An exposed methionine, lying against a tryptophan of the binder, marks this largely helical site on PTS lactose/cellobiose transporter subunit IIA from Lactobacillales.

Target sequence: MGEKVNEEQEKLNRDDLNEISMQVILHAGNAREQLLNILDKLADPVFDQATIEADFNKAKKELNEAHSKQTAMIQKEAEGEFIPYSVLFVHSQDTLMTIQSELLMTEKMIKIVRSLRNG

Starting antibody Fv: VH: QVQLVQSGAEVKKPGASVKVSCKASGYTSTYFAMNWMRQAPGQGLEWMGWILSWFGLDTYADKFQGRVTFTLDTSISTAYMELSRLRSDDTAVYYCARNEATEDGSGLHYWGQGTLVTVSS VL: DVVMTQSPLSLPVTLGQPASISCRSSQSLFNSVLGNLLHWYLQKPGQSPQLLIYLASNRASGVPDRFSGSGSGTDFTLKISRVEAEDVGVYYCMQDFRTPYTFGQGTKLEIK

Computed backbone of the complex, before any changes:
């Protein structure tokens, strides 16, 4: 059993949450840039399938990093920790989920373009 | 990989303003925090503040509050730092650096080459 | 403001010998989601700073494995297992736990 003073010194405050939010947005943004580059490449008459898959995996890795921070926050709240309200944190969550949707759509676009060119 | 290229050295008189540019090239996210630091001759590094690309939201160290302004022109991938009411103790090399989430994690991964600003009467 | 204190400020080292630099913060740098928000930079003569270690212990891409970081909370250490000529410069620790972000004073490493 730790001392109550030490446990209270480890509570999340808004500044902690803002730093977390910045990292979520940065990782999600890196993923979006990869997805946009993939879509540009798919519009080219000739593209390299292996390069597309490598870029897509980079995007997934970036979004997984952002999601790990979201998961950590969900776990803390589920364990009873108070999570303060932060407009920046709310924005980081909507940014993450918007780009997650773009990841799914890009994956489907890759499959569609491949099918149309092979067909 | 991002390259940050800053504008050239400047000589200013006390009371003037200076605007340093920092242009990004290469692969780059549109989501970033641009940090500005300075380093007086023979001295250590001093953080001046940052600006967030997605809202233009900025934060300044207290000692620069009211004298420094950060801006972004995303159409040319360029960040700016303007410091007004210059004093001789503002003589320093000014750096831009980006806090990007790369595969290696956090920290200021990309730095400009620095811009010497000399303030003399 | 978080005060970052480095020691030593001057570090003459014989080539091939180890070096160790201490960085202490005036408050804990531990973020329970992100980890220890402490980073190490090297500024070689005439150059911009370059990131060496992020989050206390992770080497940045391209940094030789003779560099290692350790520590947590308020006490952090950068070690070079075998100093080479290219390691000459000023080493800075930096915190991004709270604005204003702050650097240590710098440790000048020189070959004696």
């Amino acid at each position: 059993m730790g001392e109550k003073v030490n446990e209270e010194q480890e509570k999340l405050n808004r500044d902690d949450l803002n730093e977390i939010s910045m990292q979520v947005i940065l990782h999600a943004g890196n993923a979006r840039e990869q997805l946009l580059n993939i879509l540009d490449k798919l519009a080219d008459p000739v593209f390299d399938q292996a390069t597309i898959e490598a870029d897509f995996n980079k995007a997934k890795k970036e979004l997984n990093e952002a999601h790990s921070k979201q998961t950590a926050m969900i776990q803390k709240e589920a364990e009873g920790e108070f999570i303060p309200y932060s407009v920046l944190f709310v924005h980081s969550q909507d940014t993450l989920m918007t780009i997650q949707s773009e990841l799914l759509m890009t994956e489907k676009m890759i499959k569609i373009v491949r099918s149309l060119r092979n067909g | 990989q991002v390259q940050l290229v800053q504008s050239g050295a400047e000589v200013k008189k006390p009371g003037a303003s200076v605007k340093v540019s920092c242009k990004a090239s290469g692969y780059t996210s549109t989501y970033f925090a641009m940090n500005w630091m300075r380093q007086a001759p023979g001295q250590g590094l001093e953080w001046m503040g940052w600006i967030l690309s997605w809202f233009g939201l900025d934060t300044y160290a207290d000692k620069f509050q009211g004298r420094v302004t950060f801006t972004l022109d995303t159409s040319i991938s360029t960040a700016y730092m303007e410091l007004s009411r210059l004093r001789s103790d503002d003589t320093a090399v000014y750096y831009c650096a980006r806090n990007e989430a790369t595969e290696d994690g956090s920290g200021l991964h990309y730095w400009g080459q620095g811009t010497l600003v000399t303030v003399s009467s | 403001d978080v005060v970052m204190t480095q020691s030593p400020l001057s570090l003459p080292v014989t080539l091939g010998q180890p070096a160790s630099i201490s960085c202490r913060s005036s408050q804990s740098l531990f973020n329970s989601v992100l980890g220890n928000l402490l980073h190490w930079y090297l500024q070689k003569p005439g150059q911009s700073p370059q990131l060496l270690i992020y989050l206390a212990s992770n080497r940045a891409s391209g940094v030789p494995d003779r560099f290692s970081g350790s520590g947590s909370g308020t006490d952090f250490t950068l070690k070079i297992s075998r100093v080479e000529a290219e390691d000459v410069g000023v080493y800075y620790c930096m915190q991004d736990f709270r604005t204003p972000y702050t650097f240590g004073q710098g440790t000048k490493l020189e070959i004696k």

All structures and changes in binding here are computed, not measured. Binder residues are marked VH or VL, and unmarked residues are the target's. Numbering runs sequentially along each chain. Each variant is compared with the parent sequence, the best design so far, and its edits are dropped unless stated otherwise.

Is the variant with histidine in place of VH Ala101 and glutamine in place of VL Leu34 a downgrade?

Result: Yes, a large predicted downgrade. In the parent, VH Ala101 rests against His27, and VL Leu34 against Glu19, Ile20, Gln23 and Lys69. The variant cannot be placed reliably on the target, so crowding by histidine and lost hydrophobic contact are only possible explanations.

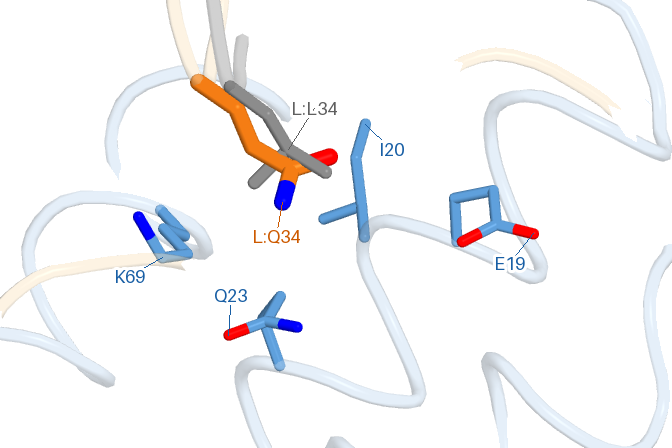
Glutamine in place of VL Leu34 near Glu19, Ile20, Gln23 and Lys69, with the old side chain gray, the new orange and target residues blue. Throughout, dashed lines are the polar contacts of just the one model drawn; the description keeps to bonds found in a majority of the models.

Is there any binding benefit from asparagine in place of VH Tyr31 and serine in place of VH Ala101?

Result: None, the pair is a predicted liability. The tyrosine lies across Ile25, Gly29 and Thr95. Asparagine adds hydrogen bonds but leaves Ile25 and Thr95, while serine keeps the backbone bond to Asn30 and loses His27. The new bonds apparently cannot repay the lost packing.

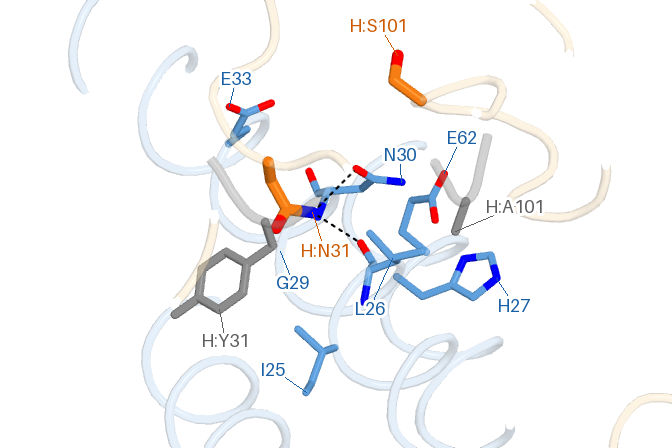
Asparagine in place of VH Tyr31 and serine in place of VH Ala101, near Ile25, His27 and Asn30.

Is binding preserved, improved or reduced with aspartate in place of VH Trp54 and isoleucine in place of VL Val33?

Result: Preserved, as modelled. Aspartate retains the tryptophan's contact with Ile25 and hydrogen-bonds to His91. Isoleucine occupies valine's place among Ile20, Lys69, Ala72 and Lys76 and also reaches Met73, suggesting room for a larger hydrophobic side chain.

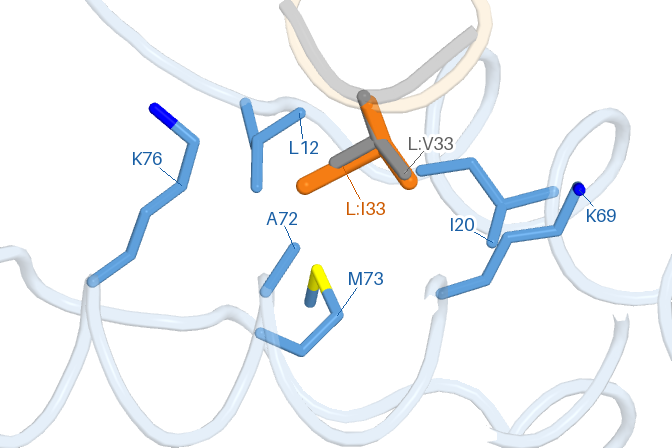
Isoleucine in place of VL Val33, near Ile20, Ala72 and Met73.

Do methionine in place of VH Trp54 and threonine in place of VL Val33 amount to a downgrade?

Result: Yes, a computed downgrade. Methionine meets Thr95 instead of Ile25. Threonine, shaped like valine but polar, keeps Ile20 and Lys69 and loses Ala72 and Lys76. Either loss of packing could be responsible.

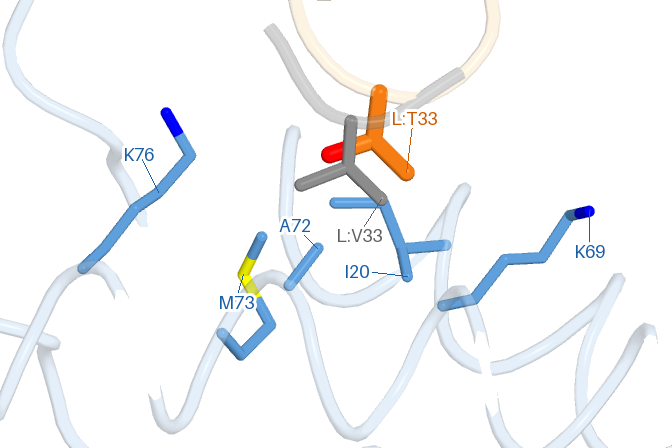
Threonine in place of VL Val33, near Ile20, Lys69 and Ala72.

Does binding benefit from isoleucine in place of VH Phe55 and lysine in place of VL Phe97?

Result: Yes, a predicted benefit, and both edits enter the parent sequence. Isoleucine maintains contact with His91. VL Phe97 only grazes Asp16 and Glu19, whereas lysine forms a salt bridge with Glu10. Positive charge plausibly suits this acidic stretch, though neither edit is tested alone.

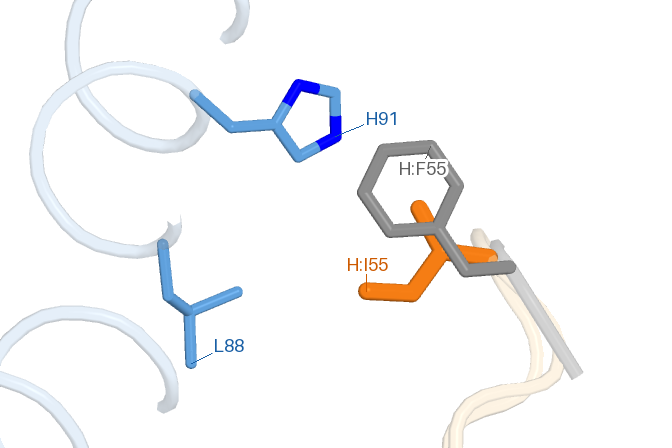
Isoleucine in place of VH Phe55, near Leu88 and His91.

How does binding fare with serine in place of VH Ala101 and asparagine in place of VL Arg98?

Result: It is predicted to hold. Serine gives up alanine's packing against Leu26 and His27 and its backbone bond to Asn30. Asparagine trades arginine's salt bridge with Asp16 for a hydrogen bond to Asp15. VL Lys97 switches from Glu10 to Asp16, which may compensate.

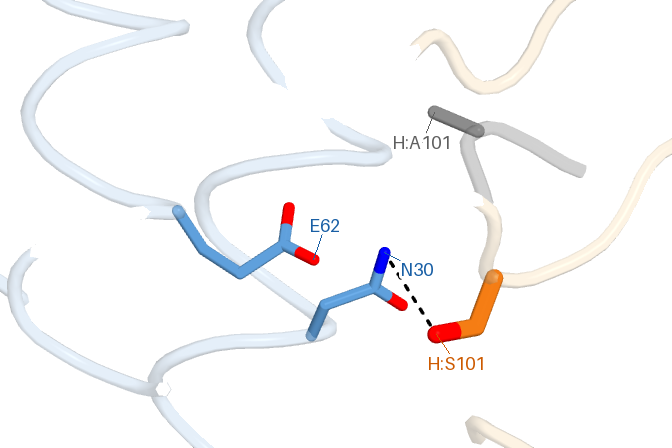
Serine in place of VH Ala101, near Asn30 and Glu62, with the old binder overlaid on the new pose.

Is tyrosine in place of both VH Phe32 and VL Phe30 a step down?

Result: No, essentially a lateral move in the prediction. Either ring at VH 32 merely brushes Leu26. At VL 30, a faint contact with Glu10 gives way to packing against Glu7. Both positions seem peripheral.

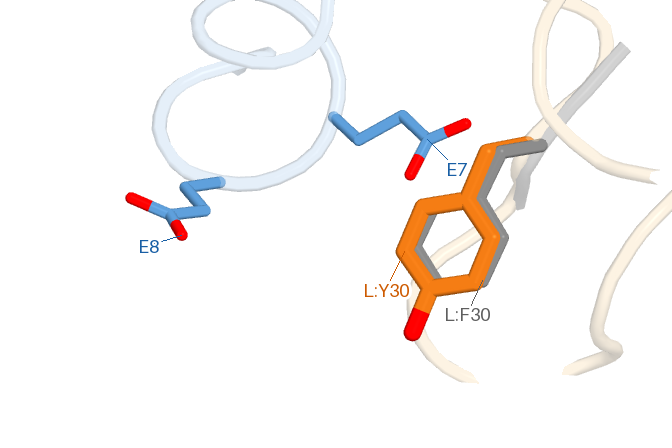
Tyrosine in place of VL Phe30, near Glu7 and Glu8.

Is anything gained from leucine in place of VH Trp54 and asparagine in place of VH Ala101?

Result: No, modelled binding suffers. Leucine loses the tryptophan's hold on Met22 and Ile25 and hardly reaches His91. Asparagine loses alanine's contacts with Leu26 and His27 and only skims Asn30. Thinner packing along this helix is a likely cause.

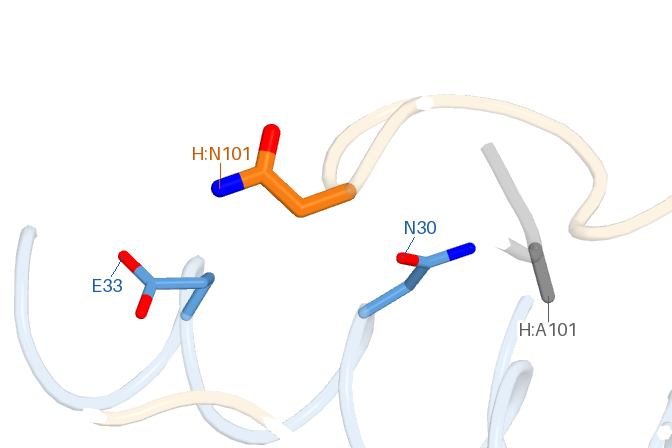
Asparagine in place of VH Ala101, near Asn30 and Glu33, with the old binder overlaid on the new pose.

Is binding preserved, improved or reduced with phenylalanine in place of VH Tyr31 and aspartate in place of VH Ala101?

Result: Reduced, by prediction. Phenylalanine keeps Ile25 and Gly29 and adds Thr95, but lacks tyrosine's hydrogen bond to Arg32. Aspartate loses the Leu26 and His27 packing and the Asn30 bond, perhaps because a charge fits poorly beside leucine. The salt bridge from VL Lys97 to Glu10 also disappears.

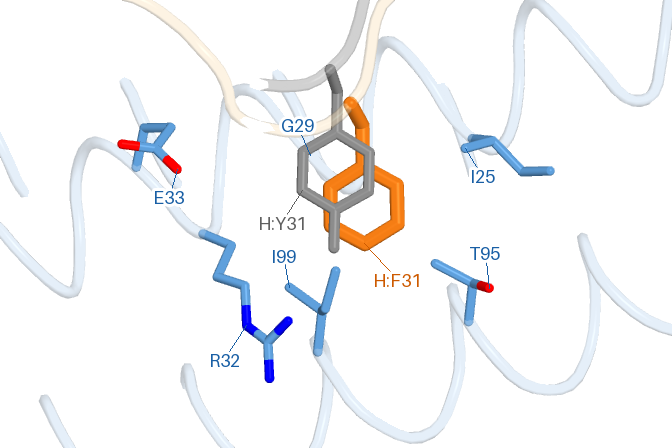
Phenylalanine in place of VH Tyr31, near Ile25, Gly29, Arg32 and Thr95.

Should aspartate in place of VL Ser32 with phenylalanine in place of VL Tyr101 count as a downgrade?

Result: Yes, weaker binding is expected. Aspartate turns serine's hydrogen bond with Lys76 into a salt bridge. Phenylalanine, lacking the hydroxyl, loses the hydrogen bond and most of the contact with Glu19, which may outweigh the new charge pair.

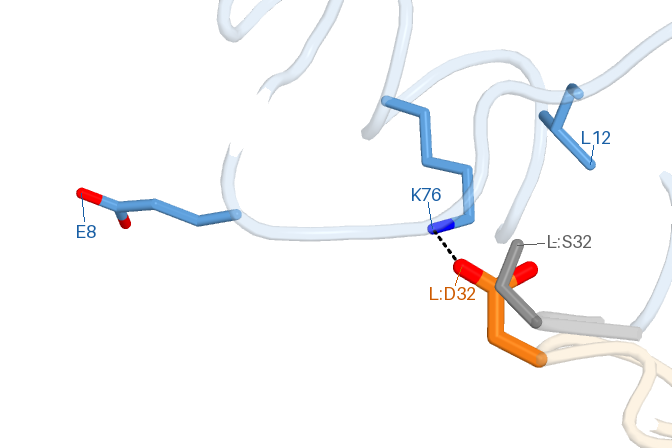
Aspartate in place of VL Ser32, near Glu8, Leu12 and Lys76.

Is there any benefit from aspartate in place of VH Ser29 and asparagine in place of VH Ser106?

Result: None, they are a computed liability. Both serines make little contact. Asparagine packs against Gln23 and hydrogen-bonds to it, but aspartate brings a negative charge close to Glu33, so repulsion may dominate.

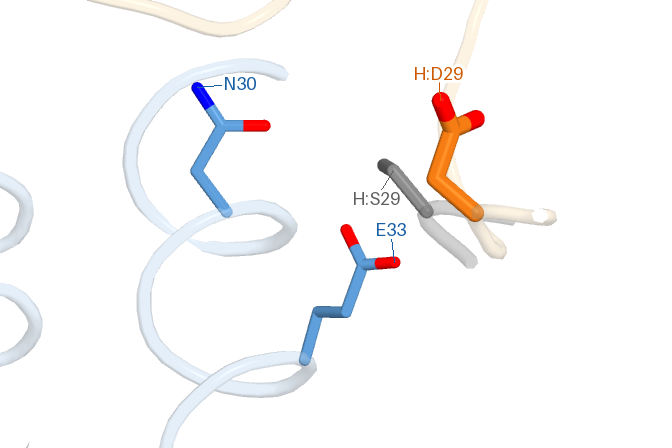
Aspartate in place of VH Ser29, near Asn30 and Glu33.

What happens to binding with arginine in place of VH Glu103 and proline in place of VH Ser106?

Result: It is preserved in the model. Arginine forfeits glutamate's salt bridge with Lys61 and only grazes Glu62, while proline settles against Gln23. The effects may cancel, or both may be small.

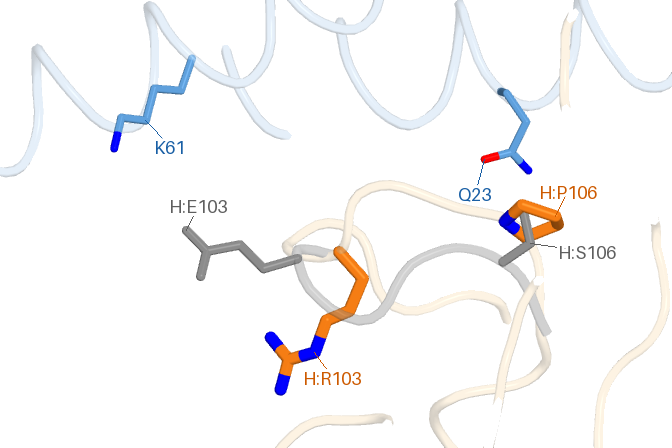
Arginine in place of VH Glu103 and proline in place of VH Ser106, near Gln23 and Lys61.

Is the variant with leucine in place of VH Asn99 and valine in place of VH Ser106 a downgrade?

Result: No, a predicted upgrade, and it becomes the parent sequence. The old polar side chains scarcely engage the target. Leucine now lies against Leu26, and valine against Gln23 and Leu26. Together they probably help by burying that target leucine among nonpolar groups.

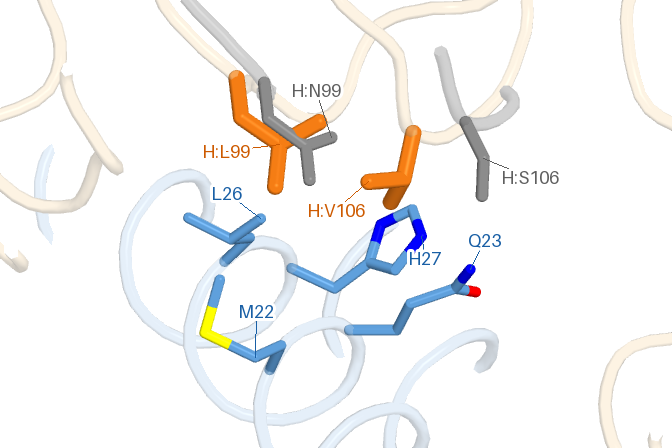
Leucine in place of VH Asn99 and valine in place of VH Ser106, near Gln23 and Leu26.

Does binding gain from isoleucine in place of VH Leu52 and serine in place of VL Asn31?

Result: No, it is predicted to weaken. Isoleucine meets Met22 as leucine does. Serine loses asparagine's faint contacts with Leu12, Asp16 and Ile20, while VL Thr99 gains hydrogen bonds to Asp15. These contacts do not explain the decline.

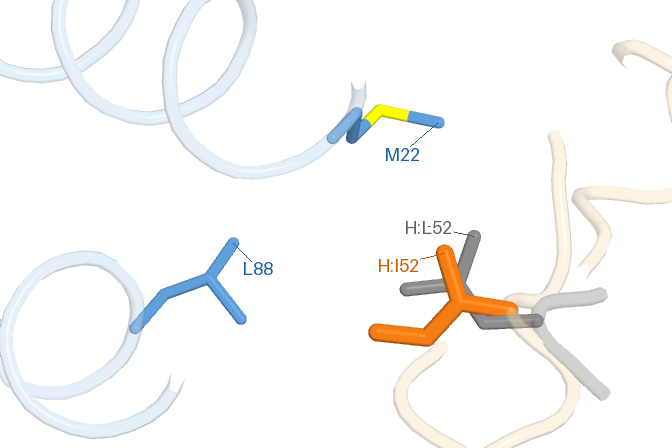
Isoleucine in place of VH Leu52, near Met22 and Leu88.

Is binding preserved, improved or reduced with asparagine in place of VH Ser29 and leucine in place of VH Ile55?

Result: Preserved, as computed. Asparagine keeps serine's hydrogen bond to Asn30 and touches Glu33 without bringing a charge. Leucine, like isoleucine in this parent, stays at the fringe of His91.

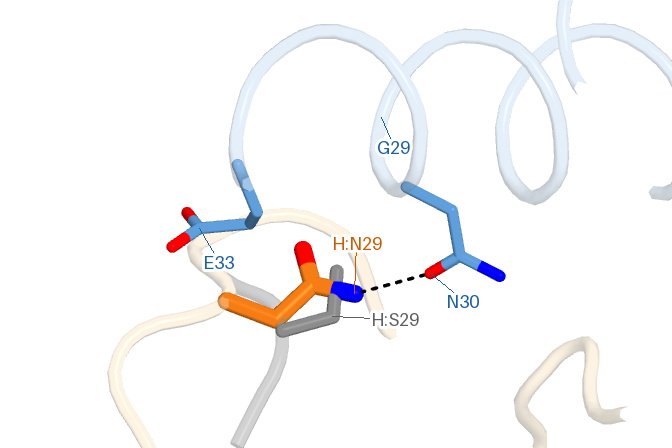
Asparagine in place of VH Ser29, near Gly29, Asn30 and Glu33.

Are aspartate in place of VL Val33 and lysine in place of VL Arg98 a step down?

Result: Yes, a predicted downgrade. Aspartate touches Ile20 and Met73 and pairs with Lys76, but leaves Lys69 and Ala72. Burying a charge in this partly hydrophobic patch may be costly. Lysine also loses arginine's salt bridge to Asp16, although VL Lys97 takes it up.

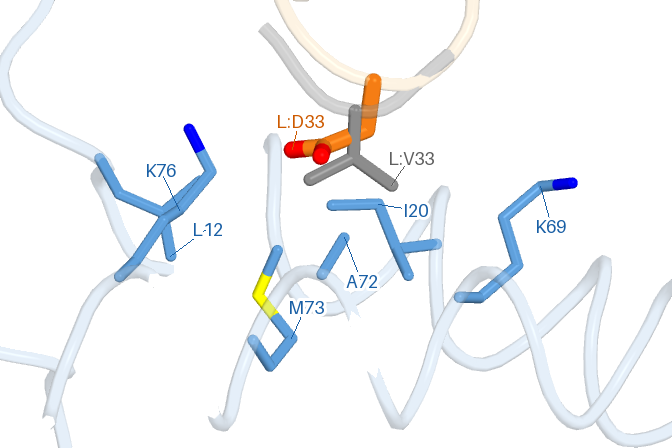
Aspartate in place of VL Val33, near Ile20, Met73 and Lys76.

Is there any benefit from tyrosine in place of VL Ser28 and isoleucine in place of VL Leu34?

Result: Neither benefit nor harm is predicted. Tyrosine reaches Gln9, where serine has no lasting contact. Isoleucine loses Lys69 but keeps Glu19, Ile20 and Gln23, apparently doing most of leucine's job.

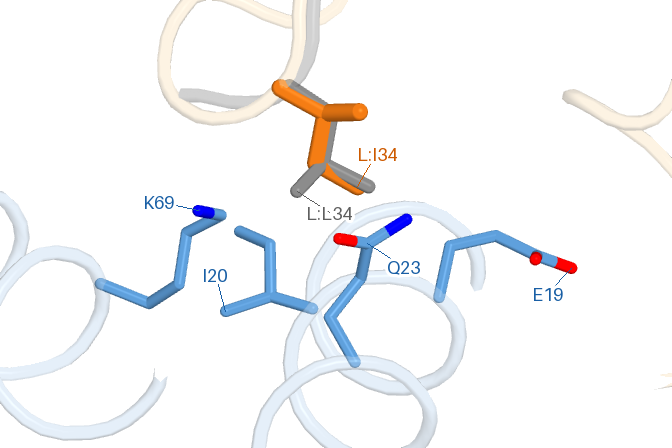
Isoleucine in place of VL Leu34, near Glu19, Ile20, Gln23 and Lys69.

The best design overall carries isoleucine in place of VH Phe55, leucine in place of VH Asn99, valine in place of VH Ser106 and lysine in place of VL Phe97. Its predicted binding ranks far above the start's, with moderate confidence in the modelled interface.

Final sequence: VH: QVQLVQSGAEVKKPGASVKVSCKASGYTSTYFAMNWMRQAPGQGLEWMGWILSWIGLDTYADKFQGRVTFTLDTSISTAYMELSRLRSDDTAVYYCARLEATEDGVGLHYWGQGTLVTVSS VL: DVVMTQSPLSLPVTLGQPASISCRSSQSLFNSVLGNLLHWYLQKPGQSPQLLIYLASNRASGVPDRFSGSGSGTDFTLKISRVEAEDVGVYYCMQDKRTPYTFGQGTKLEIK

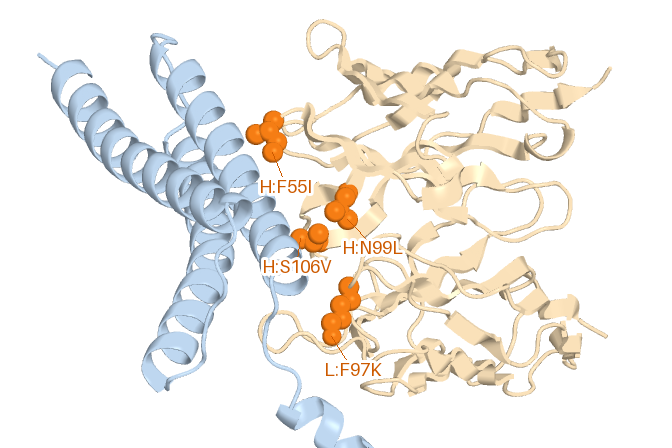
The final complex, with the target pale blue, the binder pale orange and side chains that differ from the start as orange spheres.

What does this target want from a binder? The predictions favor nonpolar cover along its helix: VH Trp50, VH Leu52 and VH Trp54 around Met22, VH Tyr31 over Ile25 and Gly29, and VH Leu99, VH Val106 and a small VH Ala101 around Leu26. Aliphatic side chains at VL 33 and VL 34 cover Ile20. At the edges, they favor positive charge from VL 97 or VL 98 near Asp16, tyrosine at VL 101 for Glu19, and a neutral hydrogen-bonding side chain at VH 29 for Asn30.

Because the edits come in pairs, individual blame remains an inference. The predictions nevertheless argue against polar replacements at VL 33 and VL 34, bulk or charge at VH 101, an acid beside Glu33, and giving up either VH Tyr31 or VL Tyr101.